# A minibinder at the helical face of RusA

The target is the crossover junction endodeoxyribonuclease RusA from Xanthomonadaceae, a member of an enzyme family that cuts four-way DNA junctions. The binding site runs along a helical surface with both nonpolar and charged side chains, and takes in a neighboring strand and loop. The 63-residue minibinder meets it mainly through its first strand and its helix.

Target sequence: MTKLTLPWPPSVNRYWRSFNGRVLIAAAGRRYRTDVELVMRLAGLRGVGALPVEVAIEAWLPDLRRRDIDNVLKAPLDALTHAGMWEDDSQVMALSIRKAGMDRARPRLELTIRGEGDAD

Starting binder sequence: QKRPLNLIVPLNAKTEKEVERGVRKYKKFVERFTKGIGESVVVTPAKDKKGNPVARADVILKQ

Folding the sequences together gives this model.
Amino acid sequence: MTKLTLPWPPSVNRYWRSFNGRVLIAAAGRRYRTDVELVMRLAGLRGVGALPVEVAIEAWLPDLRRRDIDNVLKAPLDALTHAGMWEDDSQVMALSIRKAGMDRARPRLELTIRGEGDAD
Amino acid sequence: QKRPLNLIVPLNAKTEKEVERGVRKYKKFVERFTKGIGESVVVTPAKDKKGNPVARADVILKQ
């Protein structure tokens, strides 16, 4: 079982951009990927290899704005895949996200990643 | 615009002296890897839910 805290992600509209009819990562997305890579390195996390996993996310929101909760989860999944937490996002067998509360001072995502079938 | 990072890492420590040493070592590690991009690094001892010693780092990266 792996636990980590990720920074609050940029909005989907700031994460991606269009160029010549293609969707490409924008500057805010590249920065988020880099920050997530740094989190993994500083936490000493090696990733889960090819292990099937279940992911639970608790979101600590920066404000009371209405948000599509699935938009909040896309950036951390992209950034974790890019950082090598898993080999392919198809390894995520179950994914849950919940609003845990608001924290204006420390908006963040708290993740629990566990191997499928772990009892702990 | 500041970018905060929050980290919790286990310490392989059985005594308070080993906890203090582990916290100091982790702080130096974090400072080294955030040199040039880090604005502040605070590392404190803590316990996880099972009572195991951990280091909690609160890092703020430059804009």

All structures, and every gain or loss in binding, are computed rather than measured. Each step alters the working design, the best variant so far, and is judged against it.

## The first strand

Step 1 makes the change L7V in the binder's first strand, where leucine rests against target V39, L42 and A43. The calculation favors it, and V7 enters the working design. Valine reaches the same residues, so the contacts do not explain the gain, although its branched side chain generally suits a strand.

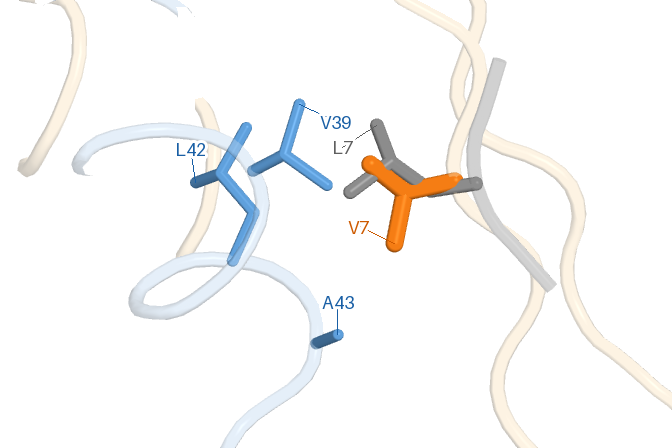
L7V beside target V39, L42 and A43, with the old side chain gray, the new one orange and target residues blue. The close-ups each come from a single predicted structure, whose polar contacts are dashed; a bond that most other predictions lack is treated as absent in the text.

Step 2, P4M, replaces a first-strand proline that only grazes target P7. The calculation has no real preference, so proline stays. Methionine lies against target R106, while binder N6 gains a hydrogen bond to that arginine and binder F33 reaches target L38. Added contacts need not improve predicted binding.

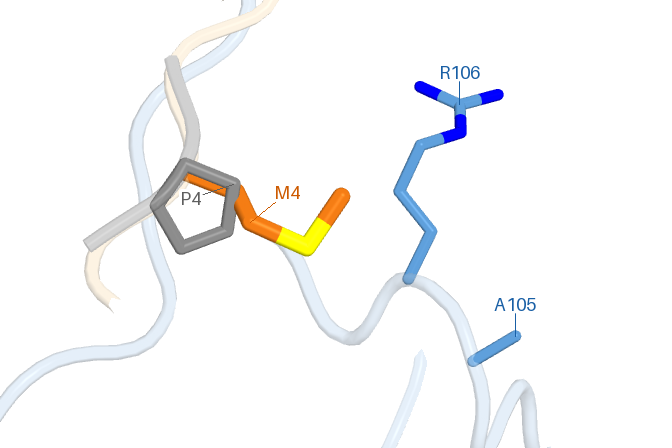
P4M near target A105 and R106.

Step 3 combines R3D+L5W+V59L. Binder R3 forms a salt bridge with target D35 while lying against the like-charged R31. Binder L5 sits among target P7, L38 and V39, and V59, on the binder's third strand, brushes target L42. The set is strongly disfavored by the calculation, which finds no reliable bound arrangement. Tryptophan may be too bulky here, or aspartate may repel target D35.

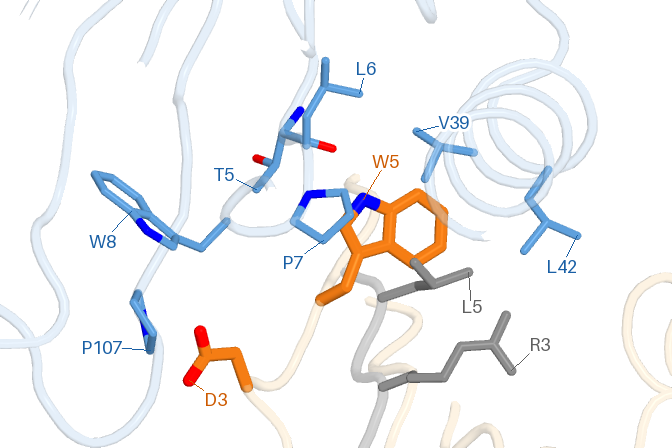
L5W and R3D overlaid on the earlier pose, with target residues including P7, W8, V39 and L42.

In step 4, N6Y+S40K, the old asparagine lightly touches target T5 and R106, and the second-strand serine makes no lasting contact. The calculation heavily disfavors the pair and cannot place the binder with confidence. Either the larger ring or the added positive charge could be responsible.

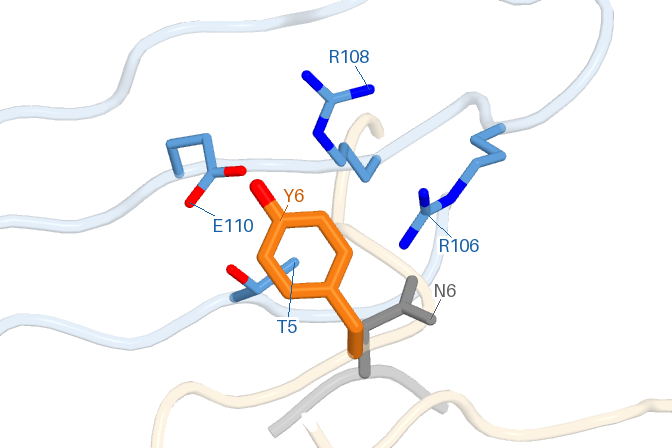
N6Y overlaid on the earlier pose, near target T5, R106, R108 and E110.

## Around target L38 and L42

Step 5 is Y26E+T34K+I37V. On the binder's helix, Y26 hydrogen-bonds to the backbone of target L42, and T34 skims target L38 and L42. Binder loop residue I37 just reaches target L38. This variant is strongly disfavored, with no dependable model of the complex. Losing the tyrosine's hydrogen bond and bringing charges near leucines are both plausible costs.

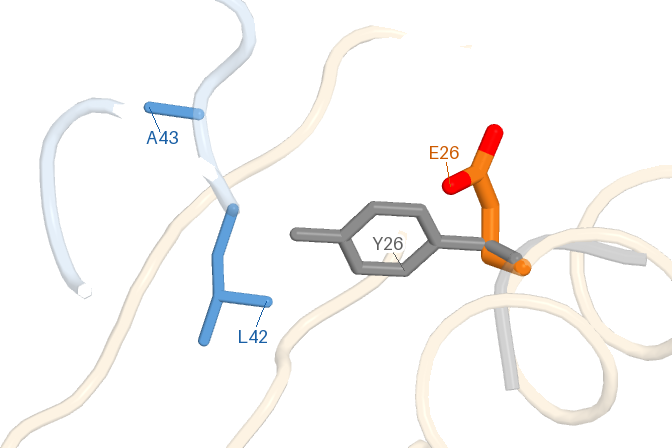
Y26E overlaid on the earlier pose, beside target L42 and A43.

Step 6, F33Y+G38A, alters a helix phenylalanine lying against target R41 and L42, and a loop glycine with no steady partner. The pair is favored by the calculation, and both changes are carried forward. Tyrosine keeps those contacts and adds target L38, while binder T34 settles against L42. Broader coverage of the leucines may help, but so may the alanine, which could stiffen its loop without engaging the target.

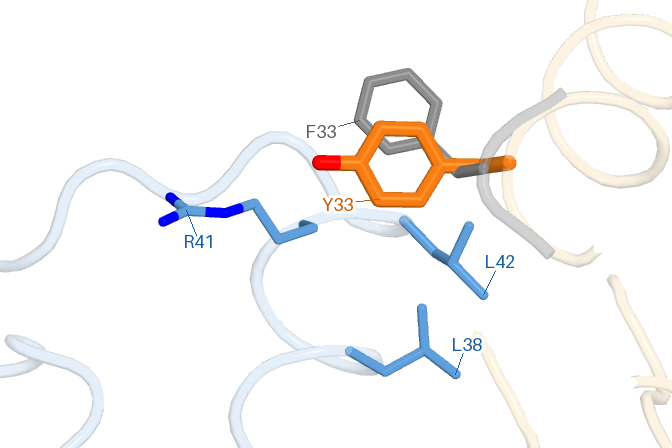
F33Y with target L38, R41 and L42.

Step 7 tests L61M, at a third-strand position that leans on target L38. The calculation disfavors it by a wide margin, and no trustworthy pose emerges. Since methionine is also nonpolar, the likely requirement is leucine's branched, less flexible shape.

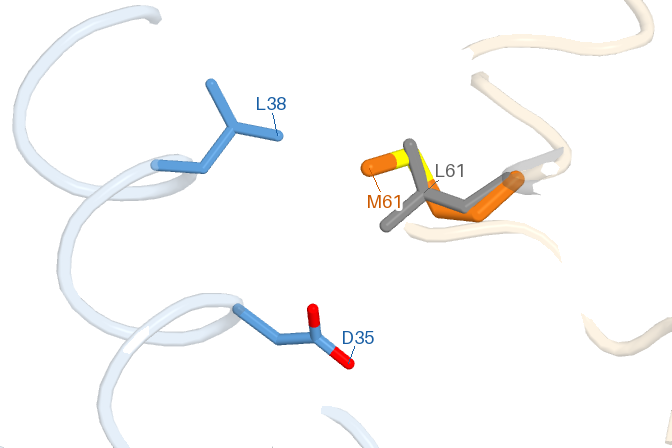
L61M overlaid on the earlier pose, near target D35 and L38.

Step 8 pairs L5V+Y33I. The leucine contacts target P7, L38 and V39, and the tyrosine covers target L38, R41 and L42. The result is strongly disfavored, leaving the binder's placement uncertain. Both replacements are shorter and may fail to span the gap to the target, though their effects cannot be separated.

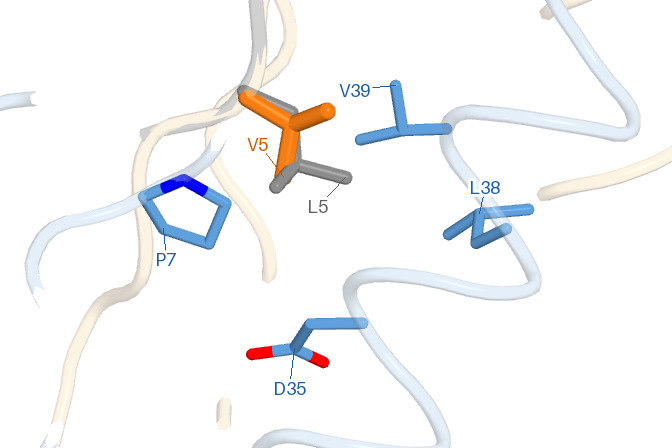
L5V overlaid on the earlier pose, among target P7, D35, L38 and V39.

## The charged borders of the site

Step 9 introduces R3Y+N6Q+T34L. In the working design, R3 lies by target R31 and pairs with D35, N6 touches target T5 and hydrogen-bonds to R106, and T34 meets target L38 and L42. The calculation strongly disfavors the combination. The binder shifts: Y3 and Q6 find no steady partners, and L34 keeps only target L42. Binder L5 also loses target V39, and Y33 loses target L38, suggesting a disturbance that spreads into the nonpolar center.

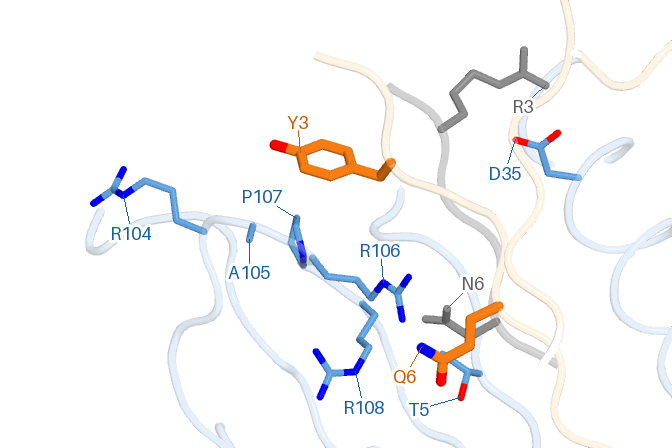
R3Y and N6Q with target residues including T5, D35 and R106.

Step 10, S40T+R56E, changes a serine without steady target contact and a third-strand arginine close to the like-charged target R106. The calculation rates it about level with the working design, and neither change is kept. Threonine stays clear of the target, glutamate only grazes R106, and binder N6 loses its contact with target T5. Any relief of repulsion seems small or offset.

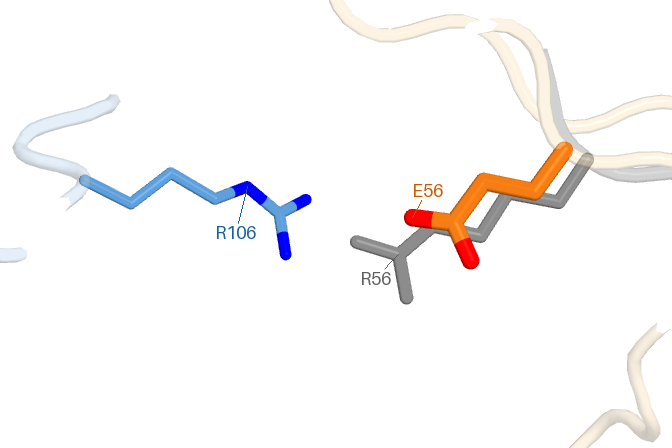
R56E beside target R106.

Step 11 brings together R3V+Y33M+R56E. Binder R3 has its salt bridge to target D35 next to R31, Y33 covers target L38, R41 and L42, and R56 sits near target R106. Favored by the calculation, this variant becomes the working design. V3 rests on target P7, M33 retains target R41 and L42, and E56 has no steady partner. Binder K62 gains a backbone hydrogen bond to target R31, while binder N6, V7 and T34 lose contact with target T5, V39 and L42, respectively. Removing positive charge near the target's arginines may outweigh those losses, but no single change can take the credit.

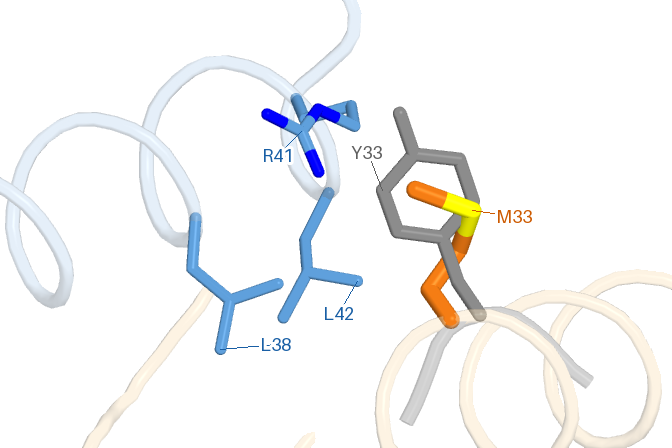
Y33M with target L38, R41 and L42.

Step 12, P4D, again replaces the proline that brushes target P7. The calculation disfavors it. Aspartate makes the same faint contact. Elsewhere, binder E56 gains a salt bridge to target R106, L5 reaches target D35 and V7 regains target V39, but V3 leaves target P7 and L61 leaves target L38. The lost nonpolar contacts, or proline's backbone restraint, may matter more than the gains.

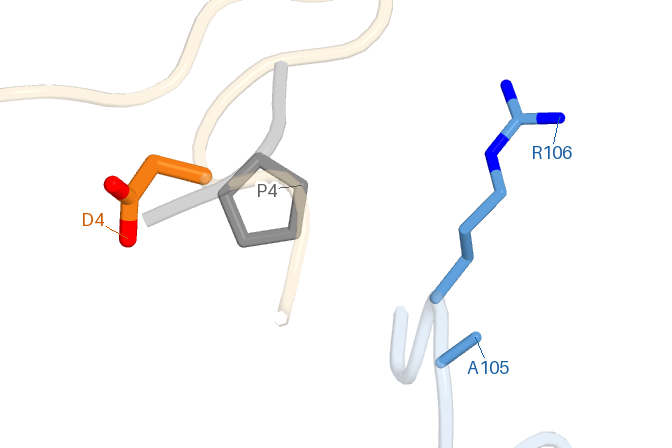
P4D near target A105 and R106.

## The binder's helix

In step 13, V30A+Q63V, the helix valine presses against target L42 and the terminal glutamine just reaches target R31. The pair is heavily disfavored, and no convincing complex is predicted. Alanine plausibly leaves a gap beside L42, although the terminal change may contribute.

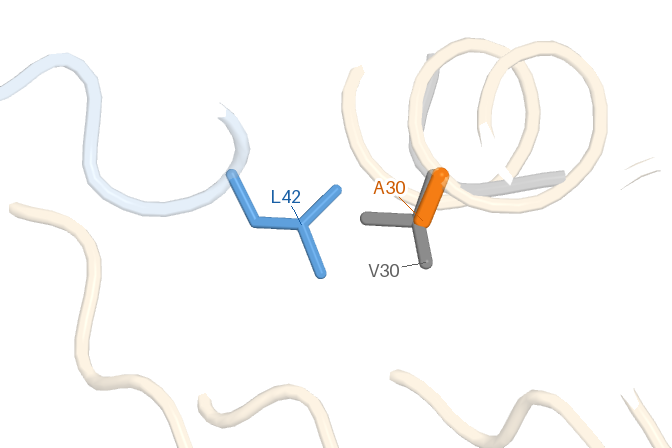
V30A overlaid on the earlier pose, beside target L42.

Step 14 makes the single change Y26M, replacing the tyrosine that hydrogen-bonds to the backbone of target L42. The calculation strongly disfavors it and settles on no reliable pose. Methionine's side chain cannot donate that bond, and neither can the charged glutamate of step 5. Both results suggest a need for the hydroxyl, the ring that positions it, or both.

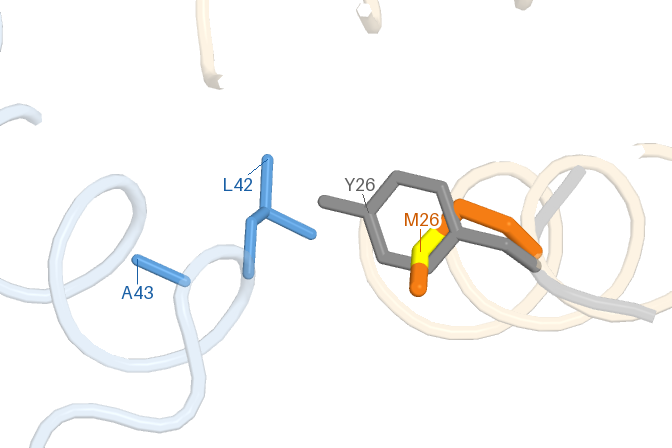
Y26M overlaid on the earlier pose, beside target L42 and A43.

Step 15 is P4K+K25E+T34V. Binder P4 skims target P7, while on the helix K25 has no lasting contact and T34 touches target L38. The set is disfavored by a large margin. Yet K4 merely brushes target P7 and A105, E25 remains unengaged, and V34 still meets target L38. These contacts do not explain the loss.

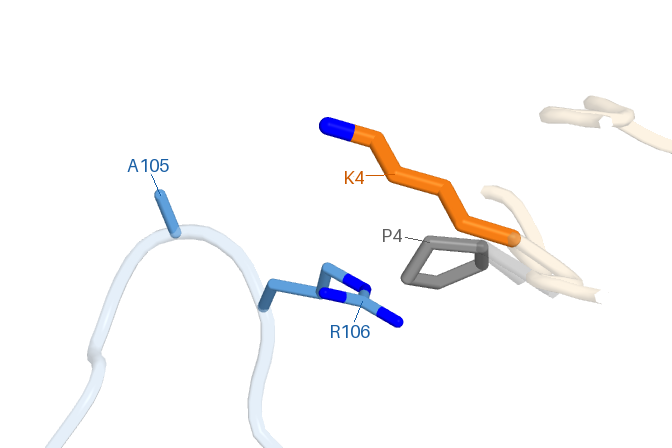
P4K near target A105 and R106.

## The first strand and its polar neighbors

Step 16 applies L5R+N6D+M33Q. Binder L5 nestles among target P7, L38 and V39, N6 lightly touches target T5 and R106, and M33 lies along target R41 and L42. The calculation strongly disfavors the variant and gives no dependable placement. Putting charged or polar groups against a nonpolar surface is probably costly, but the aspartate could also be responsible.

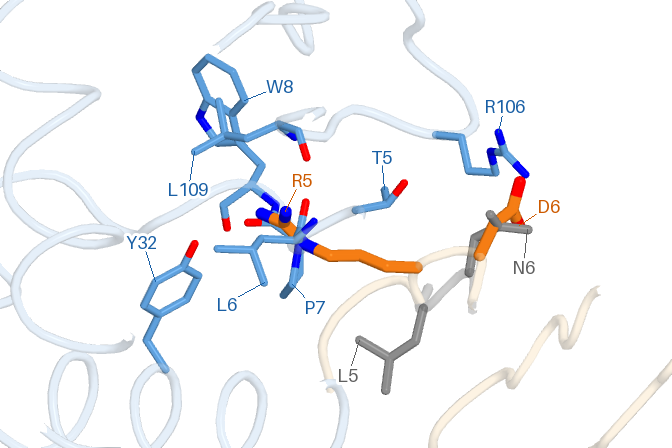
L5R and N6D overlaid on the earlier pose, with target residues including T5, P7 and R106.

Step 17 combines V3R+N6Y+Q63N. The valine contacts target P7, the asparagine grazes target T5 and R106, and the glutamine brushes target R31. The calculation is essentially indifferent, so the working design stands. R3 recovers its salt bridge to target D35 beside R31, and Y6 spreads over target T5, R106 and R108. Binder L5 gains target D35 and T34 gains target L42, but K62 loses its hydrogen bond. Tyrosine is thus tolerated here, so the result of step 4 may reflect S40K or the different surrounding sequence.

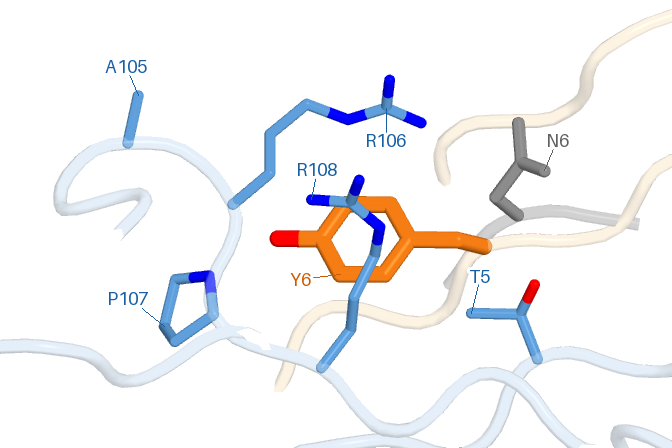
N6Y with target T5, A105, R106, P107 and R108.

Step 18 isolates N6D, at the asparagine that lightly meets target T5 and R106. It is strongly disfavored by the calculation, with no credible bound pose. A nearby arginine might seem to invite a negative charge, but aspartate may pay more to shed water than it recovers, or may suit the strand poorly. This change alone could account for step 16.

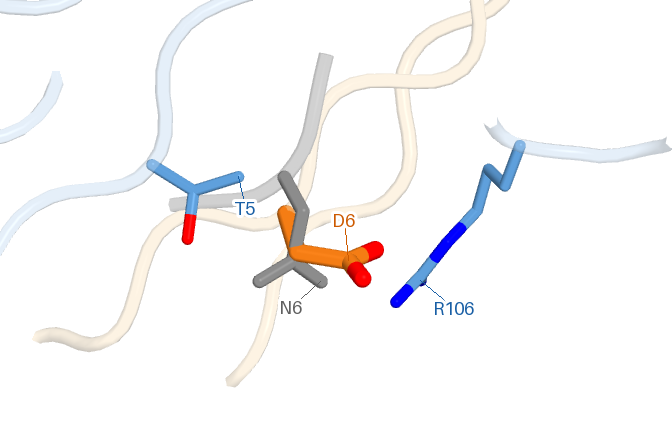
N6D overlaid on the earlier pose, near target T5 and R106.

Step 19, V3R+K49E+K50D, replaces the valine on target P7 and two loop lysines without steady contacts. It is neither favored nor disfavored to any clear degree, and is not kept. R3 pairs with target D35 while lying against R31, E49 forms a salt bridge with target K3, and D50 stays free. Binder V7 regains target V39, but K62 again loses its bond to target R31. The exposed salt bridges may do no more than offset what is lost.

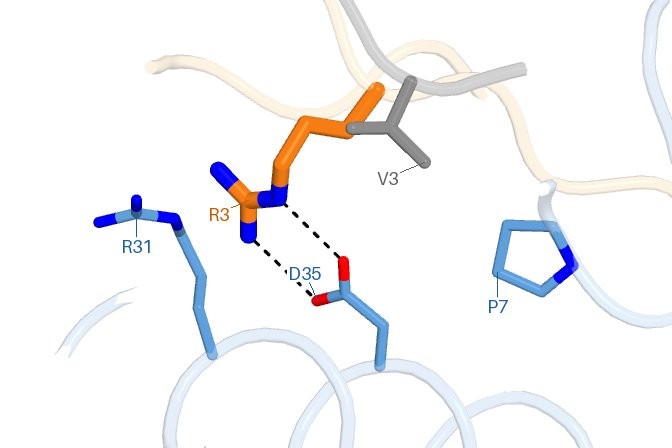
V3R with target P7, R31 and D35.

## The interface as a whole

The best design is the one from step 11, which the calculation strongly favors over the start. Relative to that start, it carries R3V+L7V+F33M+G38A+R56E.

Final binder sequence: QKVPLNVIVPLNAKTEKEVERGVRKYKKFVERMTKGIAESVVVTPAKDKKGNPVAEADVILKQ

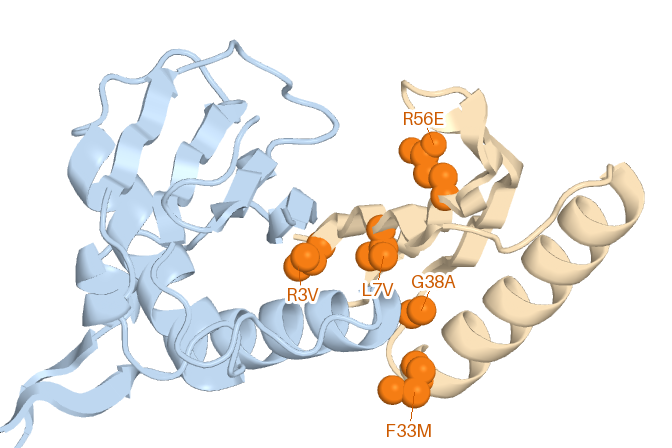
The final complex, with the target pale blue, the binder pale orange and side chains that differ from the start as orange spheres.

The predictions favor a closely fitted nonpolar surface over target P7, L38, V39, L42 and A43. The binder's first strand supplies V3, L5, V7 and V9, with valine preferred to leucine at position 7. Its helix surrounds target L42 with F29, V30 and M33, while Y26 hydrogen-bonds to that leucine's backbone. Binder T34 and L61 cover target L38, and the backbone of K62 bonds to target R31. Single changes give the clearest support for keeping tyrosine at 26 and leucine at 61. Combined changes suggest leucine at 5, valine at 30, and an aromatic or long nonpolar side chain at 33.

The predictions argue against aspartate at binder positions 4 and 6, against methionine at 26 and 61, and, less directly, against shortening the side chains at 5, 30 and 33 or placing charges on the nonpolar face. Binder position 6 accepts asparagine or, in one setting, tyrosine. Variants that add salt bridges around the border show no net predicted benefit, so the fit of the nonpolar center comes first.